# A nanobody against nuclear receptor 2C2-associated protein

The target was nuclear receptor 2C2-associated protein: MANLIDEHTKIRVSSVLNRDTTNFGKKHLIDGNGDTCWNSDQGTPQWVCLDFNNPVVPSEVQLQFQGGFAGKEVKVEAVDAISDTTTRTDIFPEDNNALQTFPLQLDTPIKRLRIVFRTGTDMFGRIVLYHLALIGKNRQ

The starting nanobody, numbered sequentially like the target: QVQLQESGGGLVQAGGSLRLSCAASGNTSIIVVMGWYRQAPGKEREFVAGIIGGYTKYADSVKGRFTISRDNAKNTVYLQMNSLKPEDTAVYYCAARDSGGRVSYWGQGTQVTVSS

Computed backbone of the complex, before any changes:
């Protein structure tokens, strides 16, 4: 099992606090540095979108928030690379700083995964995410 | 850049079988996913079956009756359709997707008609 997100994965986010991509941008989701994060701007929903040039078969997603700025009602949308159908999984993270793991029940490669933070624990809808990983067996 | 040509359609009685073929030509190295869609009169085009690497996927309505396979040496994908039903009547389209994941190439379609 390995992290399926790599340097070829296209990452997009809904917003970045004050448009300060240097300090709070999407690159911090995967840089392996526990001191850096993606910090969204205000509003709901916030989201992260991953596009895989070579489709992958993930079994779980891992998220690490800043407590107080966690997702609360979160939808994981996976677009199947073969059929273009979307599988939706609802997850309900705890409001803390722990690395949290959520199973995905996917059996064929996906080309896109979108994590939608429909609501969060911050009163202004901000999300602070230190780490995002997508775990699976092999790349396709 | 990529051309897809279907063959093998026709008229068959319910319970019968047909095998569709789709040959790809041109710049075939960019193709990642190949598959089949179908469109019955008055309905939207729907996914039937697809293949990438060692993975296959089927629409629920055809699972257990249809089998997709690929011959990489011939750049050809096949759809073996068994236990055909009148509701399988449609124009069947071969489709291919490049590494960007969108369906980028379509065949012209081949008619399959299943009589009762």
């Amino acid at each position: 099992m390995a992290n399926l997100i790599d340097e070829h994965t296209k990452i997009r986010v809904s917003s970045v606090l004050n448009r300060d991509t240097t300090n709070f941008g999407k690159k911090h989701l995967i840089d392996g540095n526990g001191d850096t994060c993606w910090n969204s701007d205000q509003g709901t929903p916030q989201w992260v979108c991953l596009d895989f040039n070579n489709p992958v078969v993930p079994s779980e997603v891992q998220l690490q928030f800043q407590g107080g700025f966690a997702g609360k009602e979160v939808k994981v949308e996976a677009v199947d690379a073969i059929s273009d159908t979307t599988t939706r999984t609802d997850i309900f993270p705890e409001d803390n700083n722990a690395l949290q793991t959520f199973p995905l029940q996917l059996d064929t490669p996906i080309k896109r995964l979108r994590i939608v933070f429909r609501t969060g624990t911050d009163m202004f809808g901000r999300i602070v995410l230190y780490h995002l990983a997508l775990i699976g067996k092999n790349r396709q | 850049q990529v051309q897809l040509q279907e063959s093998g359609g026709g008229l068959v009685q319910a319970g019968g079988s047909l095998r569709l073929s789709c040959a790809a030509s041109g710049n075939t190295s960019i193709i990642v996913v190949m598959g089949w869609y179908r469109q019955a009169p008055g309905k939207e085009r729907e996914f039937v079956a697809g293949i990438i690497g060692g993975y296959t996927k089927y629409a629920d309505s055809v699972k257990g009756r249809f089998t997709i396979s690929r011959d990489n040496a011939k750049n050809t994908v096949y759809l073996q359709m068994n236990s055909l039903k009148p509701e399988d009547t449609a124009v069947y389209y071969c489709a291919a997707r490049d590494s960007g994941g969108r369906v980028s190439y379509w065949g012209q379609g081949t008619q399959v008609t299943v009589s009762s």

Every structure and outcome described here came from prediction, and nothing was measured.

## The CDR loops around target I82

The mutant combining I52R and Y55G in CDR2 ranked far worse than its parent, the starting design. Binder I52 had rested against target P55, I82 and P109, and binder Y55 against target V57, T108 and P109. The mutant could not be placed reliably on the target. Adding charge to this largely nonpolar patch while removing a ring probably cost too much, though the two effects could not be separated.

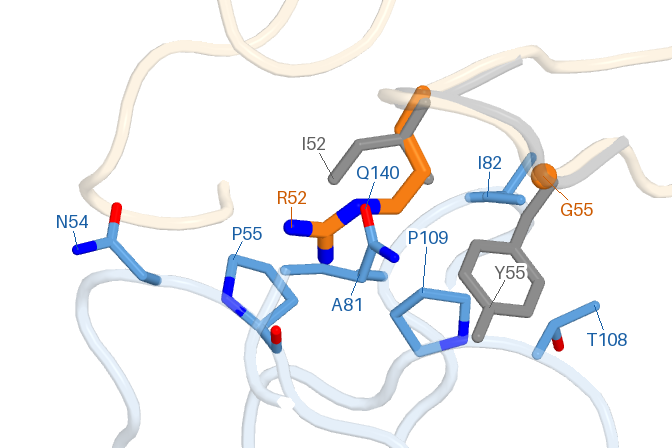
I52R and Y55G laid onto the parent's pose near target P55, I82 and P109, with old side chains gray, new ones orange and target residues blue. Only one of the repeated predictions is pictured each time, with dashes for its possible hydrogen bonds; only those that persist from model to model count as bonds in the text.

V33W in CDR1 left the ranking about level and was not kept. Where valine had only grazed target A81 and I82, tryptophan lay against I82 and hydrogen-bonded to its backbone. However, binder I52 traded its contacts with target P55 and P109 for one with A81, which may have cancelled the gain.

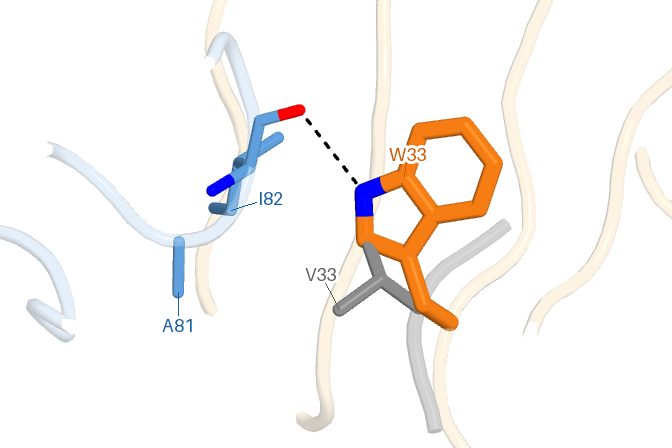
V33W beside target A81 and I82.

With R97W and R102M in CDR3, the mutant ranked far worse. Binder R97 had formed a salt bridge with target D84, despite lying near the like charge of target K111, which binder R102 just brushed. No dependable complex emerged. Losing the bridge was a plausible cause, but neither replacement was tested alone.

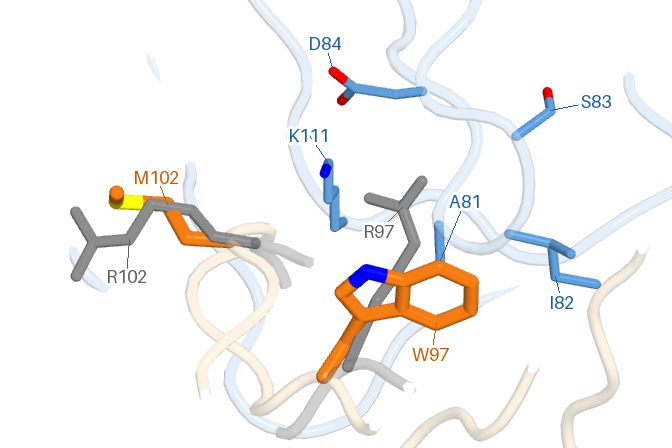
R97W and R102M, with target I82, D84 and K111.

Pairing I52P with K57Y also ranked far worse. Binder K57 had lain along target D80, I82 and S83, forming a salt bridge with D80. The new arrangement was too uncertain to read, but tyrosine cannot supply that charge, and proline may have distorted CDR2.

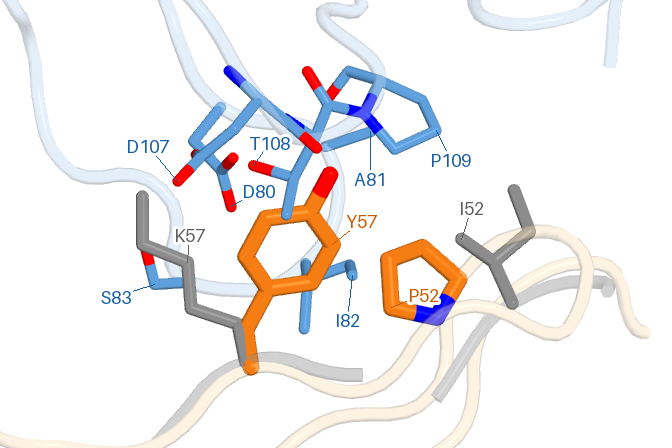
I52P and K57Y laid onto the parent's pose, near target D80, I82 and P109.

The single replacement I52Q ranked about the same as the parent and was set aside. Glutamine kept the contacts with target I82 and P109 but lost P55. The position evidently tolerated an uncharged polar side chain of similar size.

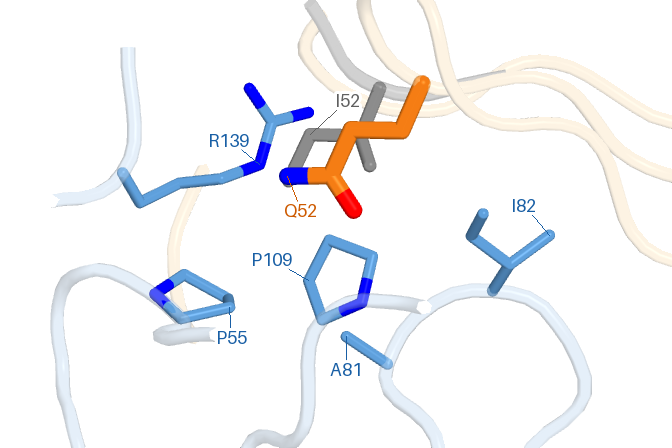
I52Q among target P55, I82 and P109.

## The rim near target R139 and N53

S104A in CDR3 made no real difference, and the parent stayed. Neither serine nor alanine made lasting contact with the target, so the hydroxyl seemed dispensable.

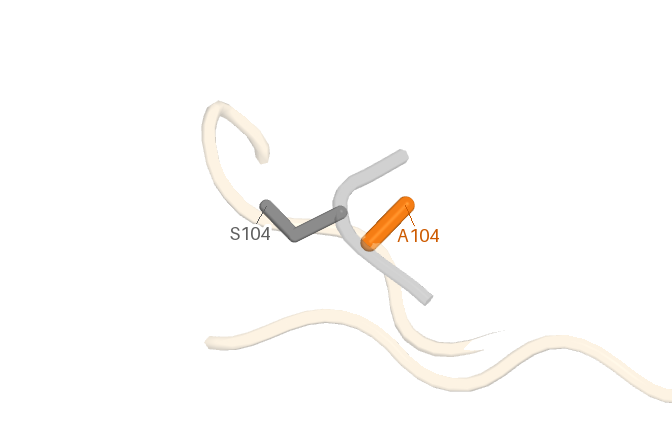
S104A, with no target residue close enough to draw.

G53D ranked better, and this mutant became the parent. The CDR2 glycine had only skimmed target Q140, whereas aspartate formed a salt bridge with target R139. The likely benefit was a new charge pair, gained without sacrificing an existing side chain.

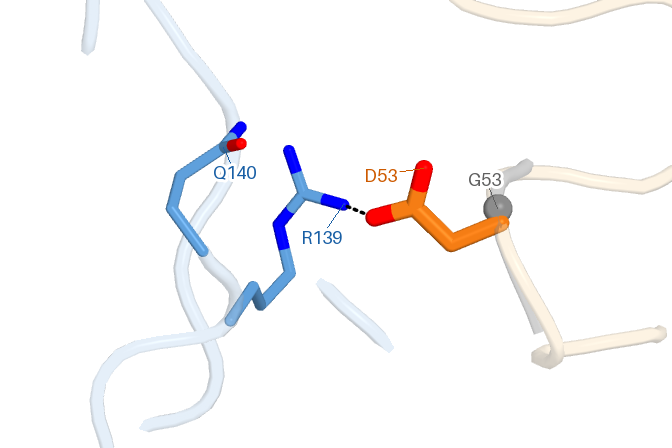
G53D beside target R139 and Q140.

The ranking hardly moved with S99D, which was dropped. Binder S99 had sat against target N53, and aspartate touched it only lightly. This carboxylate found no positive partner, which may explain why it added nothing.

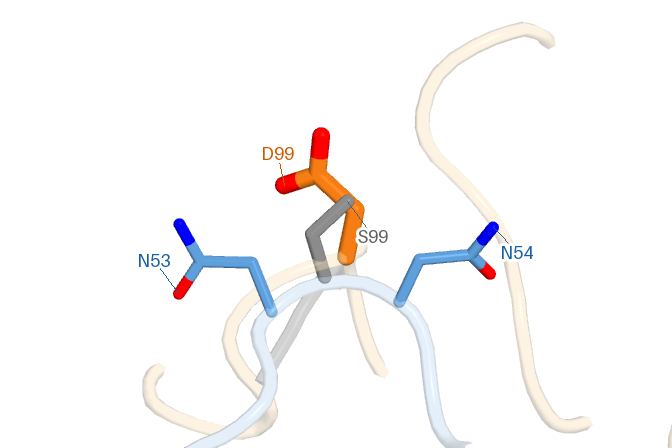
S99D near target N53 and N54.

Together, I52L and S99G ranked better, and both were carried forward alongside G53D. Leucine preserved isoleucine's contacts with target P55, I82 and P109, while giving up one with R139 that the parent had acquired. Glycine exchanged serine's firmer contact with target N53 for glancing ones with F52, N53, P55 and K111. Leucine's shape or glycine's flexibility could have eased the fit, but the contacts did not settle which mattered.

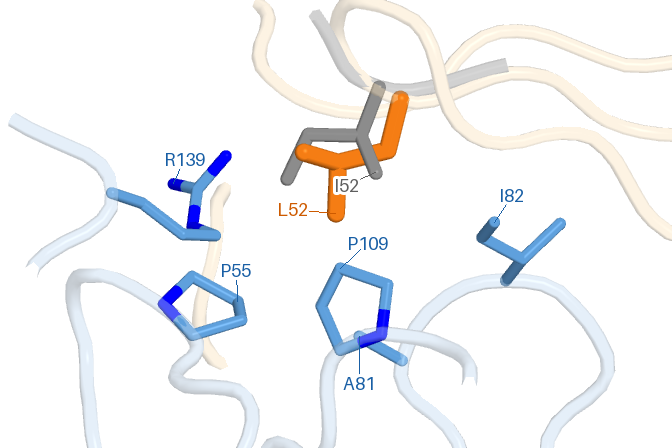
I52L among target P55, I82, P109 and R139.

## The CDR2 strand and the CDR3 turn

The I51P mutant ranked far worse than this new parent. Binder I51 had made only marginal contact with target I82, yet its replacement left no trustworthy docking. This position usually helps support the nanobody's fold, so proline, lacking a backbone NH, probably disrupted the strand leading into CDR2.

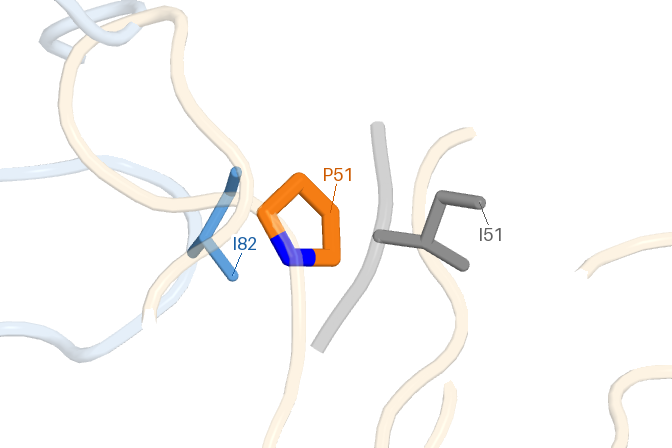
I51P laid onto the parent's pose, near target I82.

G99P ranked worse and was discarded. Proline retained faint contacts with target N53 and P55 but lost glycine's with F52 and K111. Since serine and aspartate had been comparable here, backbone restriction seemed a likelier problem than simply having a side chain.

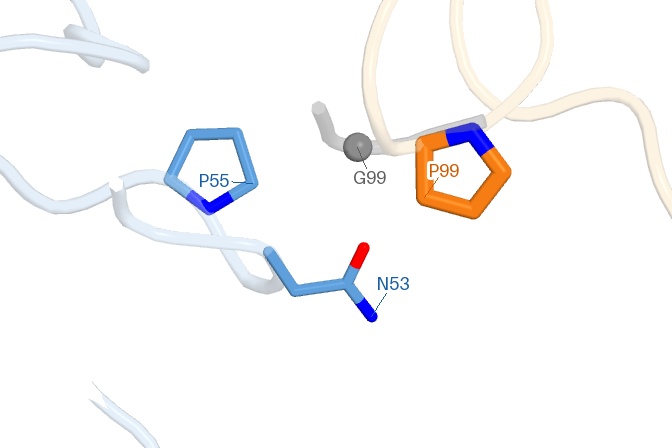
G99P near target N53 and P55.

Combining L52R with G100T produced a mutant that ranked far worse. Arginine still met target P55 and I82 but lost P109, and threonine lost glycine's light contacts with target F52, N53 and K111. Elsewhere, binder K57 left target S83, and binder R97 was no longer close to target K111. A positive charge near target R139 or a branched residue in the CDR3 turn could each have unsettled the fit.

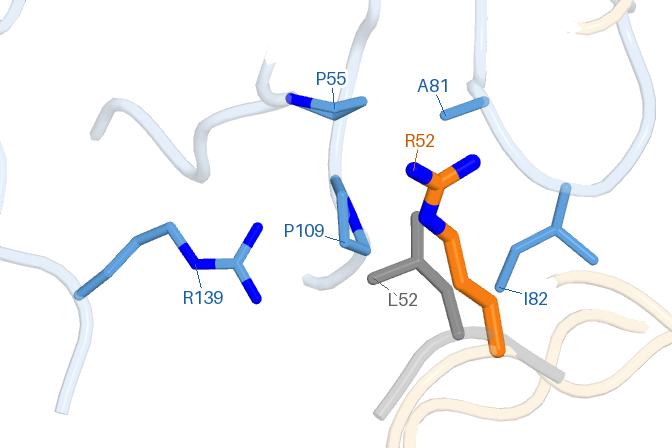
L52R among target P55, I82, P109 and R139.

Y55F with K57N ranked worse, so neither was retained. Phenylalanine maintained tyrosine's contacts with target V57 and P109 and added T108. Asparagine still touched target I82, but lost S83 and offered D80 a hydrogen bond in place of a salt bridge. That pointed toward the missing lysine, although the pair did not isolate it.

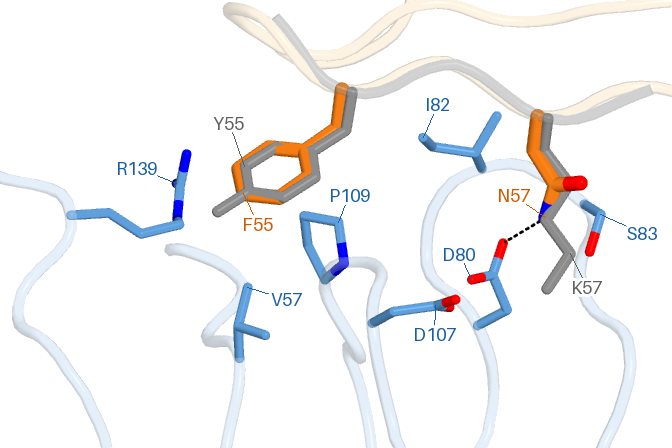
Y55F and K57N, with target V57, D80, I82 and P109.

The mutant carrying L52P and Y55R ranked far worse. Binder L52 and Y55 had jointly covered target P55, V57, I82 and P109, and without them no convincing complex was predicted. Backbone strain from proline and a charge facing nonpolar surface were both reasonable suspects.

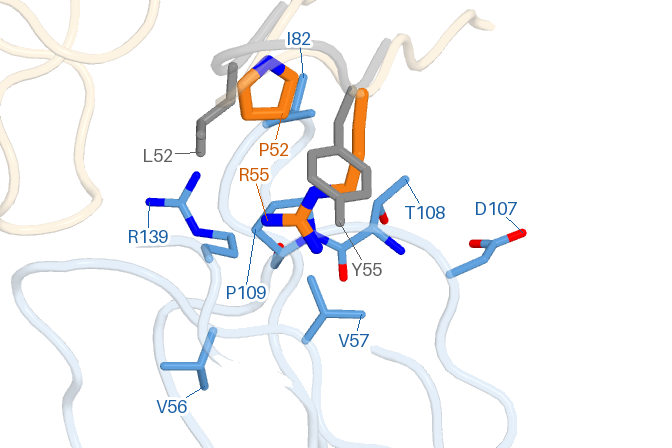
L52P and Y55R laid onto the parent's pose, near target V57, I82 and P109.

## The base of CDR3 and the face toward target D80–D84

S104T ranked level with the parent and was not adopted. Like serine and alanine, threonine had no persistent partner on the target, consistent with a position outside the interface.

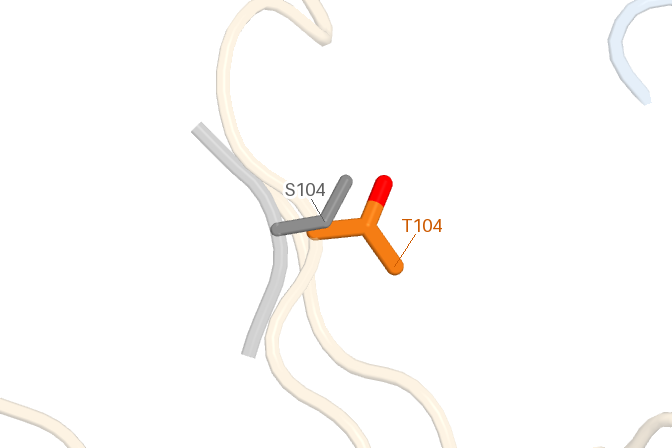
S104T, with no target residue within drawing range.

With G50F, the mutant ranked far worse. Binder G50 had just reached target I82, and the phenylalanine version had no credible placement. The glycine probably left room for that isoleucine, which a bulky ring would have crowded out.

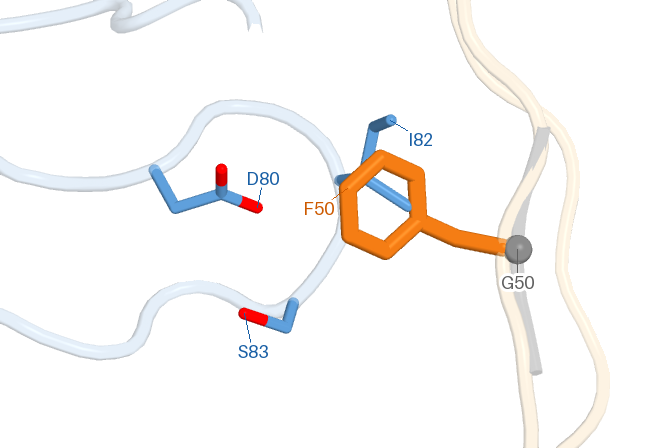
G50F laid onto the parent's pose, near target D80, I82 and S83.

R97K plus G99A ranked about the same, leaving the parent in place. Lysine reproduced arginine's salt bridge with target D84 and its hydrogen bonds to the backbone of A81 and I82, and remained near K111. Alanine kept only a slight contact with target N53. Either basic side chain appeared able to serve at binder position 97.

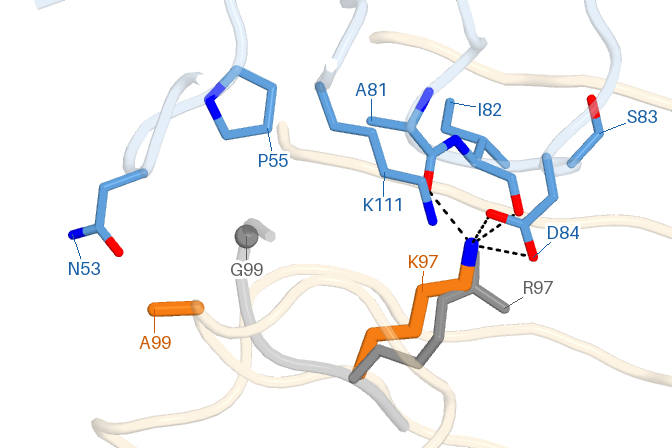
R97K and G99A, with target N53, A81, I82, D84 and K111.

## The whole interface

The best design carried I52L, G53D and S99G. It ranked far better than the start, and its interface was predicted with moderate confidence.

Its sequence was: QVQLQESGGGLVQAGGSLRLSCAASGNTSIIVVMGWYRQAPGKEREFVAGILDGYTKYADSVKGRFTISRDNAKNTVYLQMNSLKPEDTAVYYCAARDGGGRVSYWGQGTQVTVSS

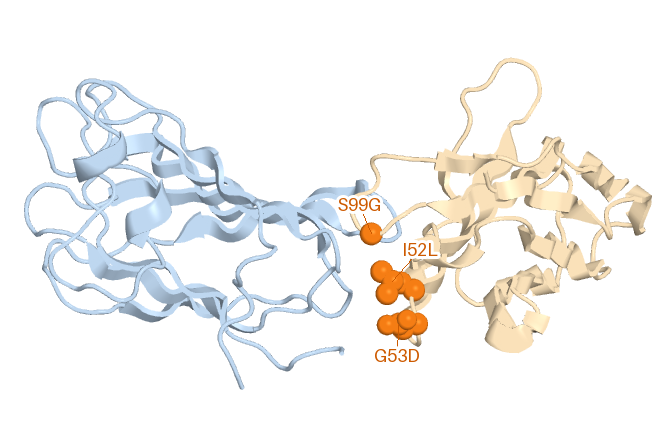
The final complex, with the target pale blue, the binder pale orange and side chains that differ from the start as orange spheres.

The predictions favored a binder that surrounded target I82 with V33, framework F47, L52 and the hydrocarbon stem of K57, while G50 left room. They favored a medium-sized, uncharged residue at binder 52, facing target P55, I82 and P109, and an aromatic ring at binder 55, facing target V57 and P109.

Around that nonpolar center, the preferred models matched charges: binder D53 with target R139, binder K57 with target D80, and arginine or lysine at binder 97 with target D84. Only the D53 pairing was tested by a single replacement. In CDR3, glycines at 99 and 100 suited the models, although 99 also accepted alanine, and 104 was indifferent among the small residues tried.

The predictions argued against proline at binder 51 or 99 and bulk at 50. Mutants with arginine or proline at 52, or lacking the ring at 55 or the positive charge at 57 or 97, also ranked poorly, though each carried a second replacement that could have contributed.